Q: The target is methylated-DNA--protein-cysteine methyltransferase: MINSTYYSSPIGEILLVSKDNNLIGAWFEGQKHFLSTINEELMENEDEILFKAKSWLSRYFSGEKPNINELDLKPEGTDFRCDVWHILCEIPYGETVTYKEIADKIAQKRGIDKMSAQAVGGAVGHNPISIIIPCHRVVGSDGSLTGYAGGLDKKIFLLKHENPEF

The starting nanobody, numbered sequentially, is: QVQLVESGGGLVQPGGSLRLSCAASGITLDLVWTGWYRQAPGKQRELVARSFGDGYTQYADSVKGRFTISRDNDKSTVYLQMNSLKPEDTAVYYCNILYVNRETLKAEDSWGQGTQVTVSS

The predicted pose of the binder on its target:
């Protein structure tokens, strides 16, 4: 059973999606890769995890730093994408990392010499759970914002929101 | 180029009010951060109030309930209404806009030159 509900955020409508009481999606309306991991019909129904996700987002936008582990997340993707998303979840609130740093972590974890930062960029851009899996915290080595599935205006909102000194 | 010009500062008695204005040129205010910061002598610049889009606002705890940030998109102007002013509100007040440079893809700040607010004890 795939459930969904909309959350009205300061930077746009977010469609929240759950399966078996796990959060599997959070997409800004109109973003790239909208619903890309969903192959079944959505029911407009707010289950327990969707209620918790709305509360988490309200606390986030109010300036609190809710913990990701409050929510049961089950993003669907390839092993590579899931590895990248797991690393994203380790980026602290208000901090940033580079695509190269993530690529280096993946290479070390897999015991290989080098991982493509471009491949990491693709995985970051396909993050199915916006904000909660914090892909907005990834920047280029030169400090450029590079891209964001919801648009750079949303990325700059999130970064400045988390760090007033950004 | 983005340019910001503040106005409306001055000398006021405790309990008084002032309205600051920040005229922006070279940018529209739709999807950018706008904000007011202040710097008292010998102190670091601190956030007073900020907004994004049509109504998302945040305030420093020290000014909540007394100050209101607002804007007029047609005039590209940001406002700070300051009521119930206290001596500790004395500072130079700066307008700030944070936007994305479309050529570099980097976040960029524009700052005004500041307007002095003095609350006499």
């Amino acid at each position: 059973m795939i459930n969904s509900t909309y959350y009205s955020s300061p930077i746009g409508e977010i469609l929240l999606v759950s399966k078996d009481n796990n959060l599997i999606g959070a997409w800004f309306e109109g973003q790239k890769h909208f619903l890309s991991t969903i192959n079944e019909e959505l029911m407009e129904n707010e289950d327990e995890i969707l209620f918790k996700a709305k509360s988490w987002l309200s606390r986030y936008f109010s300036g609190e730093k809710p913990n990701i582990n409050e929510l049961d997340l089950k993003p669907e993707g390839t092993d590579f994408r899931c590895d990248v998303w797991h690393i994203l979840c380790e980026i602290p609130y208000g901090e940033t990392v580079t695509y190269k740093e993530i690529a280096d972590k993946i290479a070390q974890k897999r015991g290989i010499d080098k991982m493509s930062a471009q491949a990491v960029g693709g995985a970051v851009g396909h993050n199915p759970i916006s904000i909660i899996i914090p892909c907005h915290r990834v920047v280029g080595s030169d400090g450029s914002l590079t891209g964001y599935a919801g648009g750079l205006d949303k990325k700059i909102f999130l970064l400045k929101h988390e760090n007033p000194e950004f | 180029q983005v340019q910001l010009v503040e106005s409306g500062g001055g000398l006021v008695q405790p309990g008084g009010s002032l309205r600051l204005s920040c005229a922006a040129s070279g940018i529209t205010l739709d999807l950018v951060w706008t904000g007011w910061y202040r710097q008292a002598p010998g102190k670091q610049r601190e956030l007073v109030a900020r907004s994004f889009g049509d109504g998302y606002t945040q305030y420093a705890d020290s000014v909540k309930g007394r100050f209101t940030i607002s804007r007029d998109n047609d005039k590209s102007t940001v406002y700070l209404q300051m009521n119930s002013l206290k001596p500790e509100d004395t500072a130079v007040y700066y307008c700030n806009i944070l936007y994305v440079n479309r050529e570099t893809l980097k976040a960029e700040d524009s700052w005004g030159q500041g307007t002095q607010v003095t609350v006499s004890s």

A: All structures and binding effects here are predicted by computation, not measured.

Q: Is Phe52Trp/Lys106His predicted to weaken or strengthen binding?

A: Strengthen it, so this mutant becomes the template. In CDR2, Phe52 packs against target Ile11 and Phe157, and the larger tryptophan also reaches Asp153 and Ile156. In CDR3, His106 keeps lysine's hydrogen bond to the backbone of target Asp142 and adds one to that of Ser144. Either mutation could account for the gain.

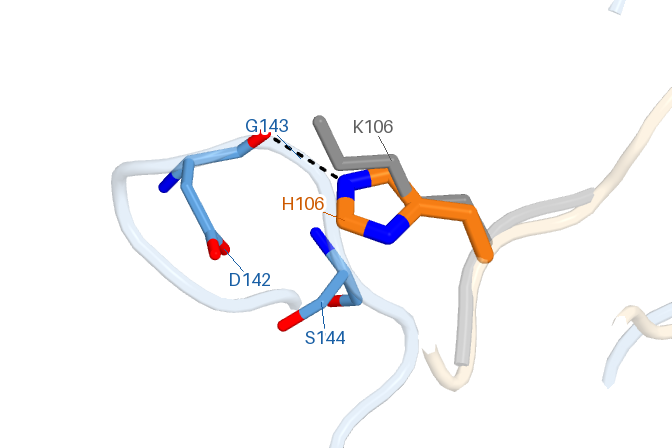
Lys106His beside target Asp142, Gly143 and Ser144, with the old side chain gray, the new one orange and the target blue. The close-ups each come from a single predicted structure, whose polar contacts are dashed; the text follows the consensus of the predictions, so the two can differ.

Q: Would Trp33His/Tyr56Val leave predicted binding unaffected?

A: No, it drops sharply, and no reliable binding mode emerges. In the template, CDR1's Trp33 lies against target Phe157, Lys160 and His161 and hydrogen-bonds to the backbone of Ile156 and Phe157. CDR2's Tyr56 packs on target Pro10 and Phe157 and hydrogen-bonds to His161 and the Phe61 backbone. Smaller residues probably cannot span these sites.

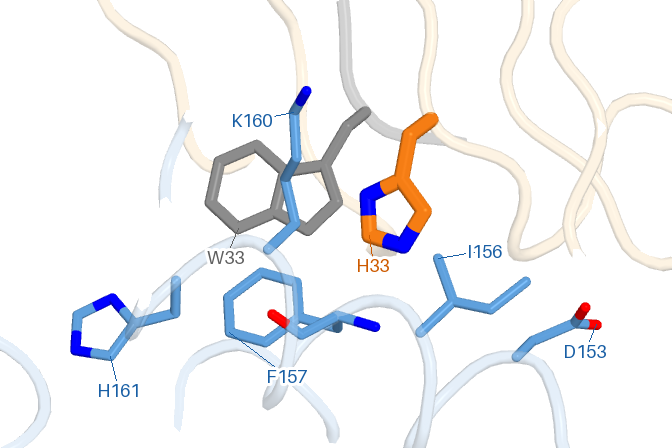
Trp33His with target Ile156, Phe157, Lys160 and His161.

Q: If we make Trp52Leu/Arg102Lys, do we lose predicted affinity?

A: Yes, heavily, and the complex cannot be modelled with confidence. Leucine lacks tryptophan's broad ring, while lysine keeps the charge of CDR3's Arg102 but may not reproduce its salt bridge with target Asp153.

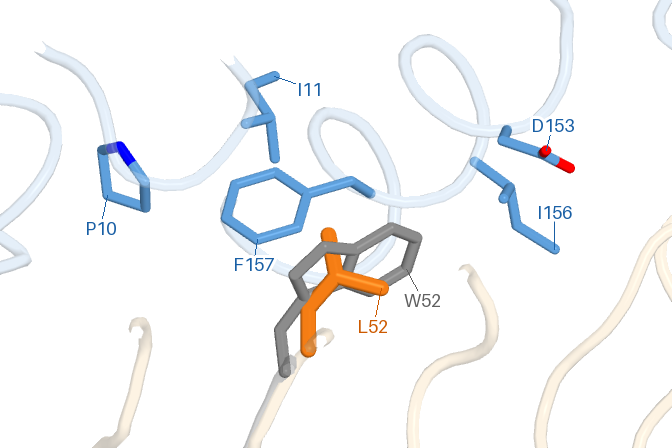
Trp52Leu with target Ile11, Asp153, Ile156 and Phe157.

Q: Is modelled binding lost with Leu31Asn/Tyr99His?

A: No, it's gained, and both mutations join the template. CDR1's residue 31 rests against target Asp153 before and after, and CDR3's residue 99 only grazes target Ile156. A polar amide may suit the aspartate better than leucine does, but the contacts show no clear cause.

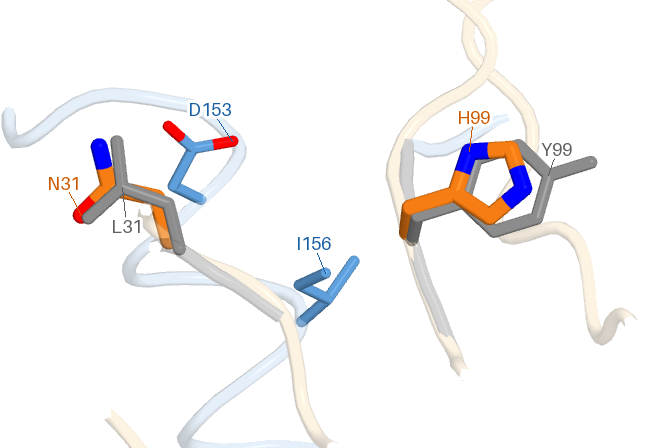
Leu31Asn and Tyr99His with target Asp153 and Ile156.

Q: Would swapping the template for Leu98Phe/Arg102Pro improve our hit?

A: No, it's a predicted setback. In CDR3, Phe98 adds target Ile156 to leucine's contacts with Lys160 and Phe166, but Pro102 gives up the salt bridge to Asp153. Target Lys160 also loses its hydrogen bond with the binder's framework Tyr37, while pairing with binder Asp109. The lost polar contacts seem to outweigh the gains.

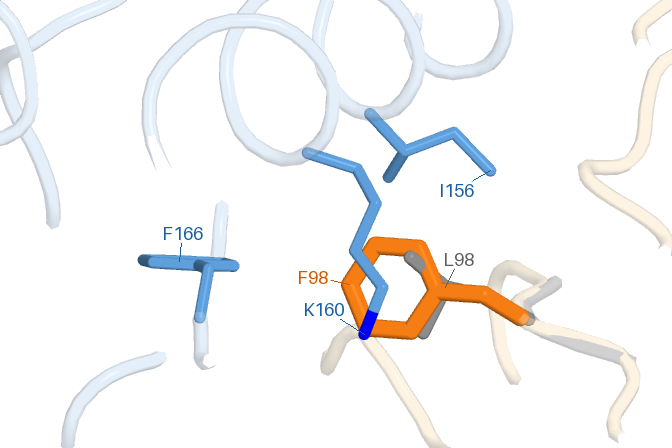
Leu98Phe with target Ile156, Lys160 and Phe166.

Q: Would Trp52Phe/Val100Leu count as affinity-maturing?

A: No, it erodes predicted affinity. Phe52 no longer reaches target Asp153 or Ile156. In CDR3, Val100 nestles among target Leu145, Leu152 and Ile156, whereas the longer leucine misses Leu145, suggesting that shape matters here. Binder Trp33 also loses its hydrogen bond to the Ile156 backbone.

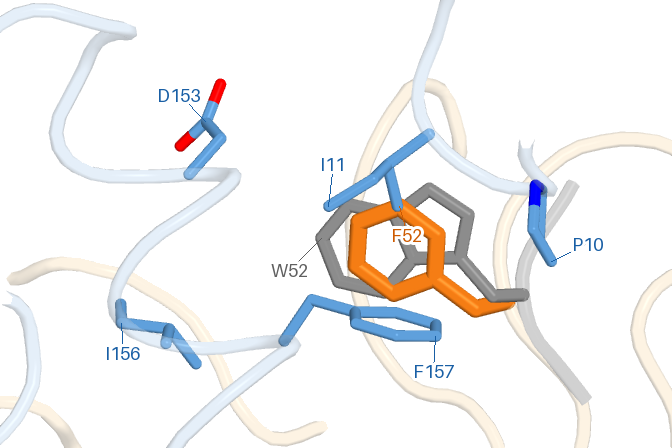
Trp52Phe with target Ile11, Asp153, Ile156 and Phe157.

Q: Does Asn31Ile/Leu98Tyr weaken or strengthen computed binding?

A: It weakens it. Ile31 still touches target Asp153, but with a nonpolar side chain. Tyr98 picks up target Ile156, while binder Tyr37 loses its bond to Lys160 and binder Ala107 loses contact with Phe166. Both mutants with a ring at 98 lose that Tyr37 bond, hinting at crowding.

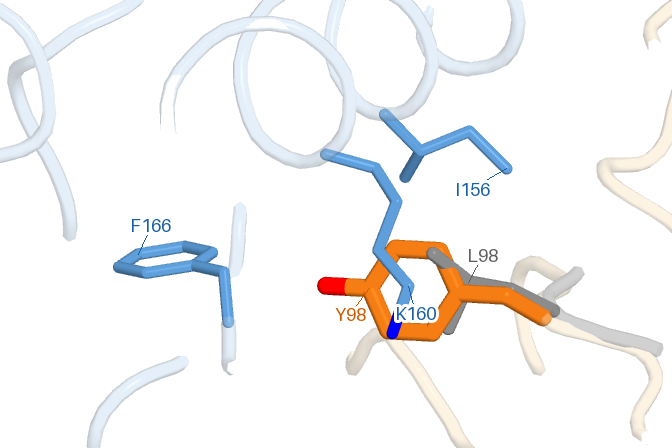
Leu98Tyr with target Ile156, Lys160 and Phe166.

Q: Is it true that Gln58Tyr/Asp109His would leave binding unaffected?

A: No, predicted binding falls steeply, with no dependable placement on the target. CDR2's Gln58 only brushes target Phe61, Ser62 and His161, as CDR3's Asp109 does Lys160 and Phe166. Such light contacts don't explain the drop, though losing a negative charge near the lysine could contribute.

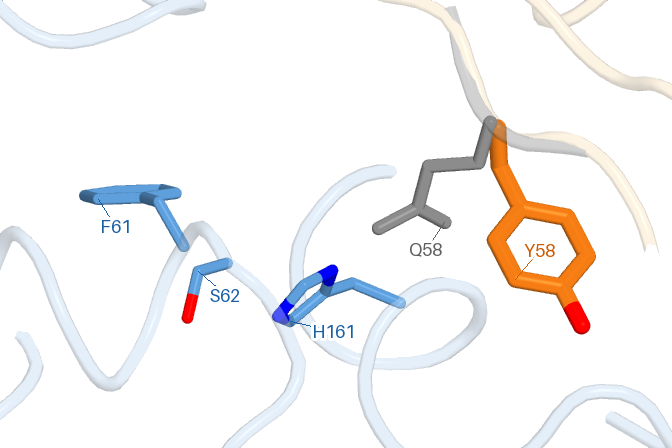
Gln58Tyr, laid onto the template's pose, with target Phe61, Ser62 and His161.

Q: Do we lose affinity with Trp33Phe/Trp52Phe?

A: Yes, the predicted loss is large. Lacking tryptophan's ring NH, Phe33 makes no hydrogen bond to the target backbone, and it also misses His161. Phe52 again falls short of target Asp153 and Ile156. Binder Tyr37 and Arg50 lose their bonds to target Lys160, and Arg50 sits near its like charge. Aromatic character alone seems insufficient.

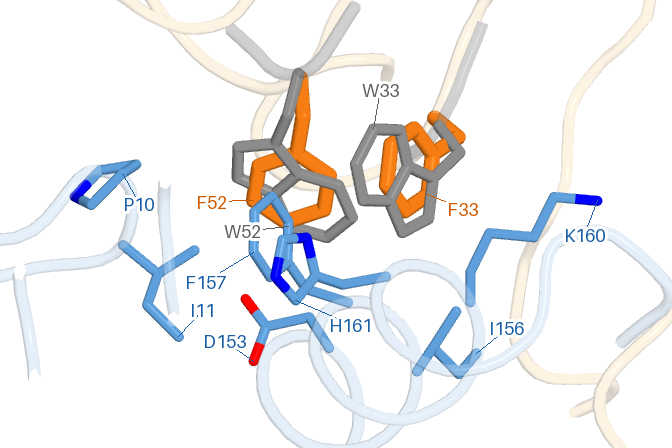
Trp33Phe and Trp52Phe with target Ile11, Ile156, Phe157, Lys160 and His161.

Q: Is binding lost with Tyr56Trp/Leu105Tyr?

A: Yes, it declines greatly in the prediction. Trp56 still packs against target Pro10 and Phe157 but loses the hydrogen bonds to Phe61 and His161, which likely need tyrosine's hydroxyl. In CDR3, Tyr105 keeps leucine's backbone bond with target Leu145 and its contact with Leu152, but leaves Thr146.

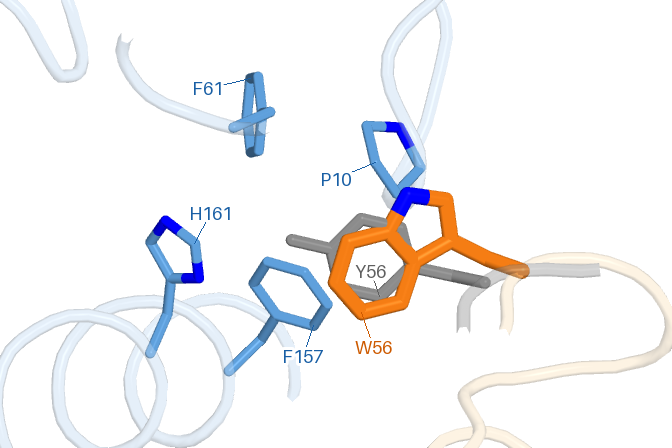
Tyr56Trp with target Pro10, Phe61, Phe157 and His161.

Q: Would Tyr56Pro/Val100Thr be an improvement on the template?

A: No, it's computed to be a step back. Pro56 keeps tyrosine's packing but none of its hydrogen bonds. Thr100, valine's polar look-alike, retains target Leu152 but loses Leu145 and Ile156, probably because a hydroxyl suits this greasy patch poorly. Binder Trp33 also loses its bonds to the target backbone.

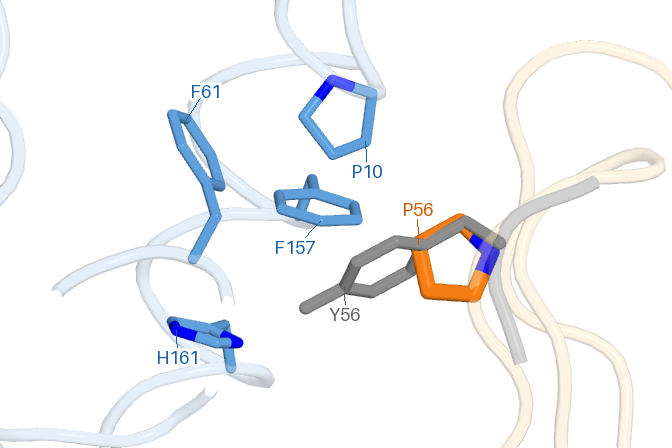
Tyr56Pro with target Pro10, Phe61, Phe157 and His161.

Q: Would Thr104Leu/Leu105Asn mature affinity?

A: No, predicted affinity stays about flat, and the template stands. CDR3's residue 104 merely skims target Ser144 either way. Asn105 leaves target Thr146 but keeps the Leu152 contact and the backbone bond with Leu145, so leucine itself appears dispensable.

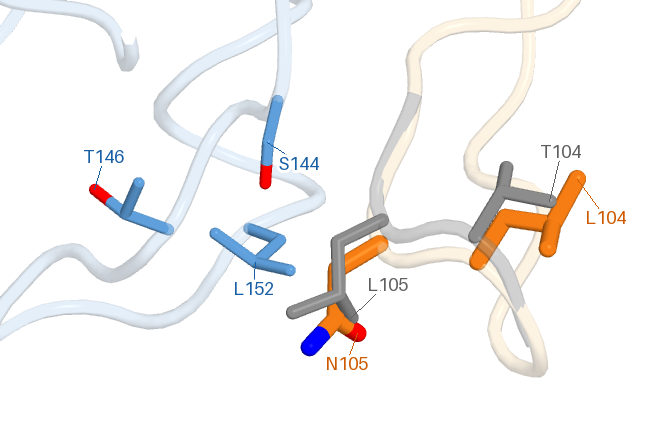
Thr104Leu and Leu105Asn with target Ser144, Thr146 and Leu152.

Q: Is Leu98Gly/Leu105Pro expected to weaken or strengthen binding?

A: Weaken it severely, leaving no trustworthy model of the complex. Glycine removes the side chain that meets target Lys160 and Phe166. Proline has no backbone NH and restricts the loop, which may disrupt the pairing with target Leu145.

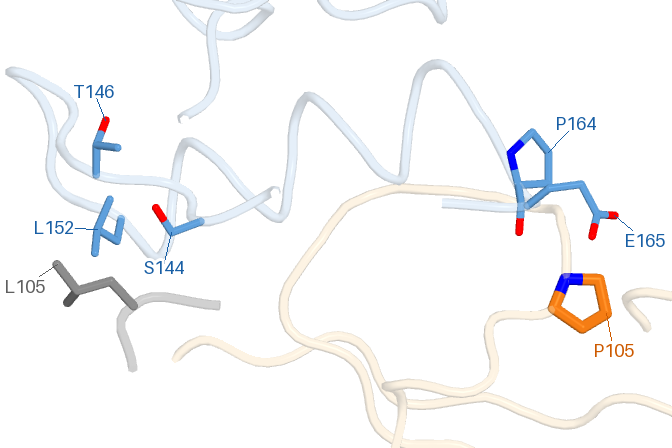
Leu105Pro, laid onto the template's pose, with target Ser144, Thr146 and Leu152.

Q: Would Asp54Glu/Gly55Ser leave binding unchanged?

A: No, predicted binding rises, and this becomes the template. Neither CDR2 position makes steady contact with the target before or after, so contacts don't explain it. The mutations might influence the loop that carries binder Trp52 and Tyr56.

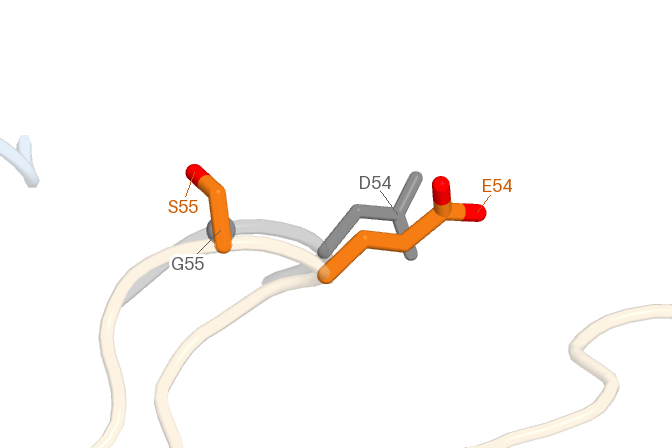
Asp54Glu and Gly55Ser, with no target residue close enough to draw.

Q: If we make Asn31Ile/Leu105Thr, does affinity fall?

A: Yes, by a wide margin in the prediction. Ile31 again puts a nonpolar group against target Asp153. Thr105 keeps the Leu145 pairing and adds a hydrogen bond to the target's Thr146 backbone, but neighboring binder His106 loses its bonds to Asp142 and Ser144. The new bond may come at the expense of the loop's fit.

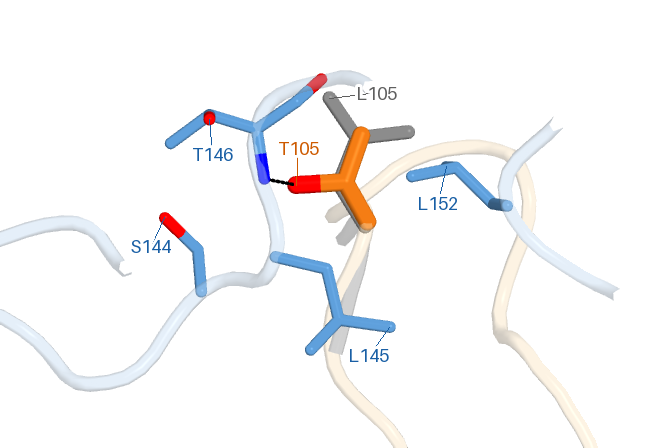
Leu105Thr with target Ser144, Leu145, Thr146 and Leu152.

Q: Which design comes out best overall?

A: The one carrying Leu31Asn/Phe52Trp/Asp54Glu/Gly55Ser/Tyr99His/Lys106His, which has a confidently modelled interface and is predicted to bind far better than the start: QVQLVESGGGLVQPGGSLRLSCAASGITLDNVWTGWYRQAPGKQRELVARSWGESYTQYADSVKGRFTISRDNDKSTVYLQMNSLKPEDTAVYYCNILHVNRETLHAEDSWGQGTQVTVSS

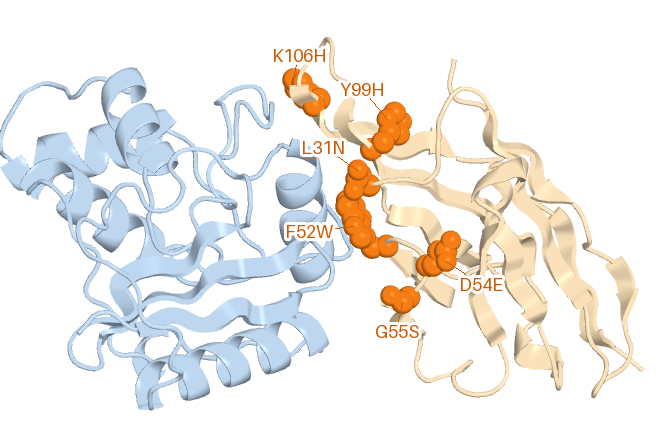
The final complex, with the target pale blue, the binder pale orange and the side chains that differ from the start as orange spheres.

Q: What does this target want from a binder?

A: Mutations come in pairs, so individual roles are inferred. The predictions favor large aromatics around the target helix bearing Ile156, Phe157 and His161: binder Trp52 for breadth, and Trp33 and Tyr56 for packing combined with hydrogen bonds. They also favor compact, nonpolar Val100 against target Leu145, Leu152 and Ile156, and Leu98 with Tyr37 beside target Lys160.

Target Asp153 seems best met by polar partners, binder Arg102 and Asn31. Along the target loop from Asp142 to Leu145, the predictions favor hydrogen bonds to the backbone, made by the binder's His106 and the main chain of residue 105, where leucine or asparagine serves. Glu54, Ser55 and His99 are favored without a clear contact explanation.

The predictions argue against shrinking either tryptophan, replacing Tyr56, putting a ring at 98 or isoleucine at 31, and placing proline in the contacting stretch of CDR3. An added contact is no assurance of better predicted binding when neighboring hydrogen bonds are lost.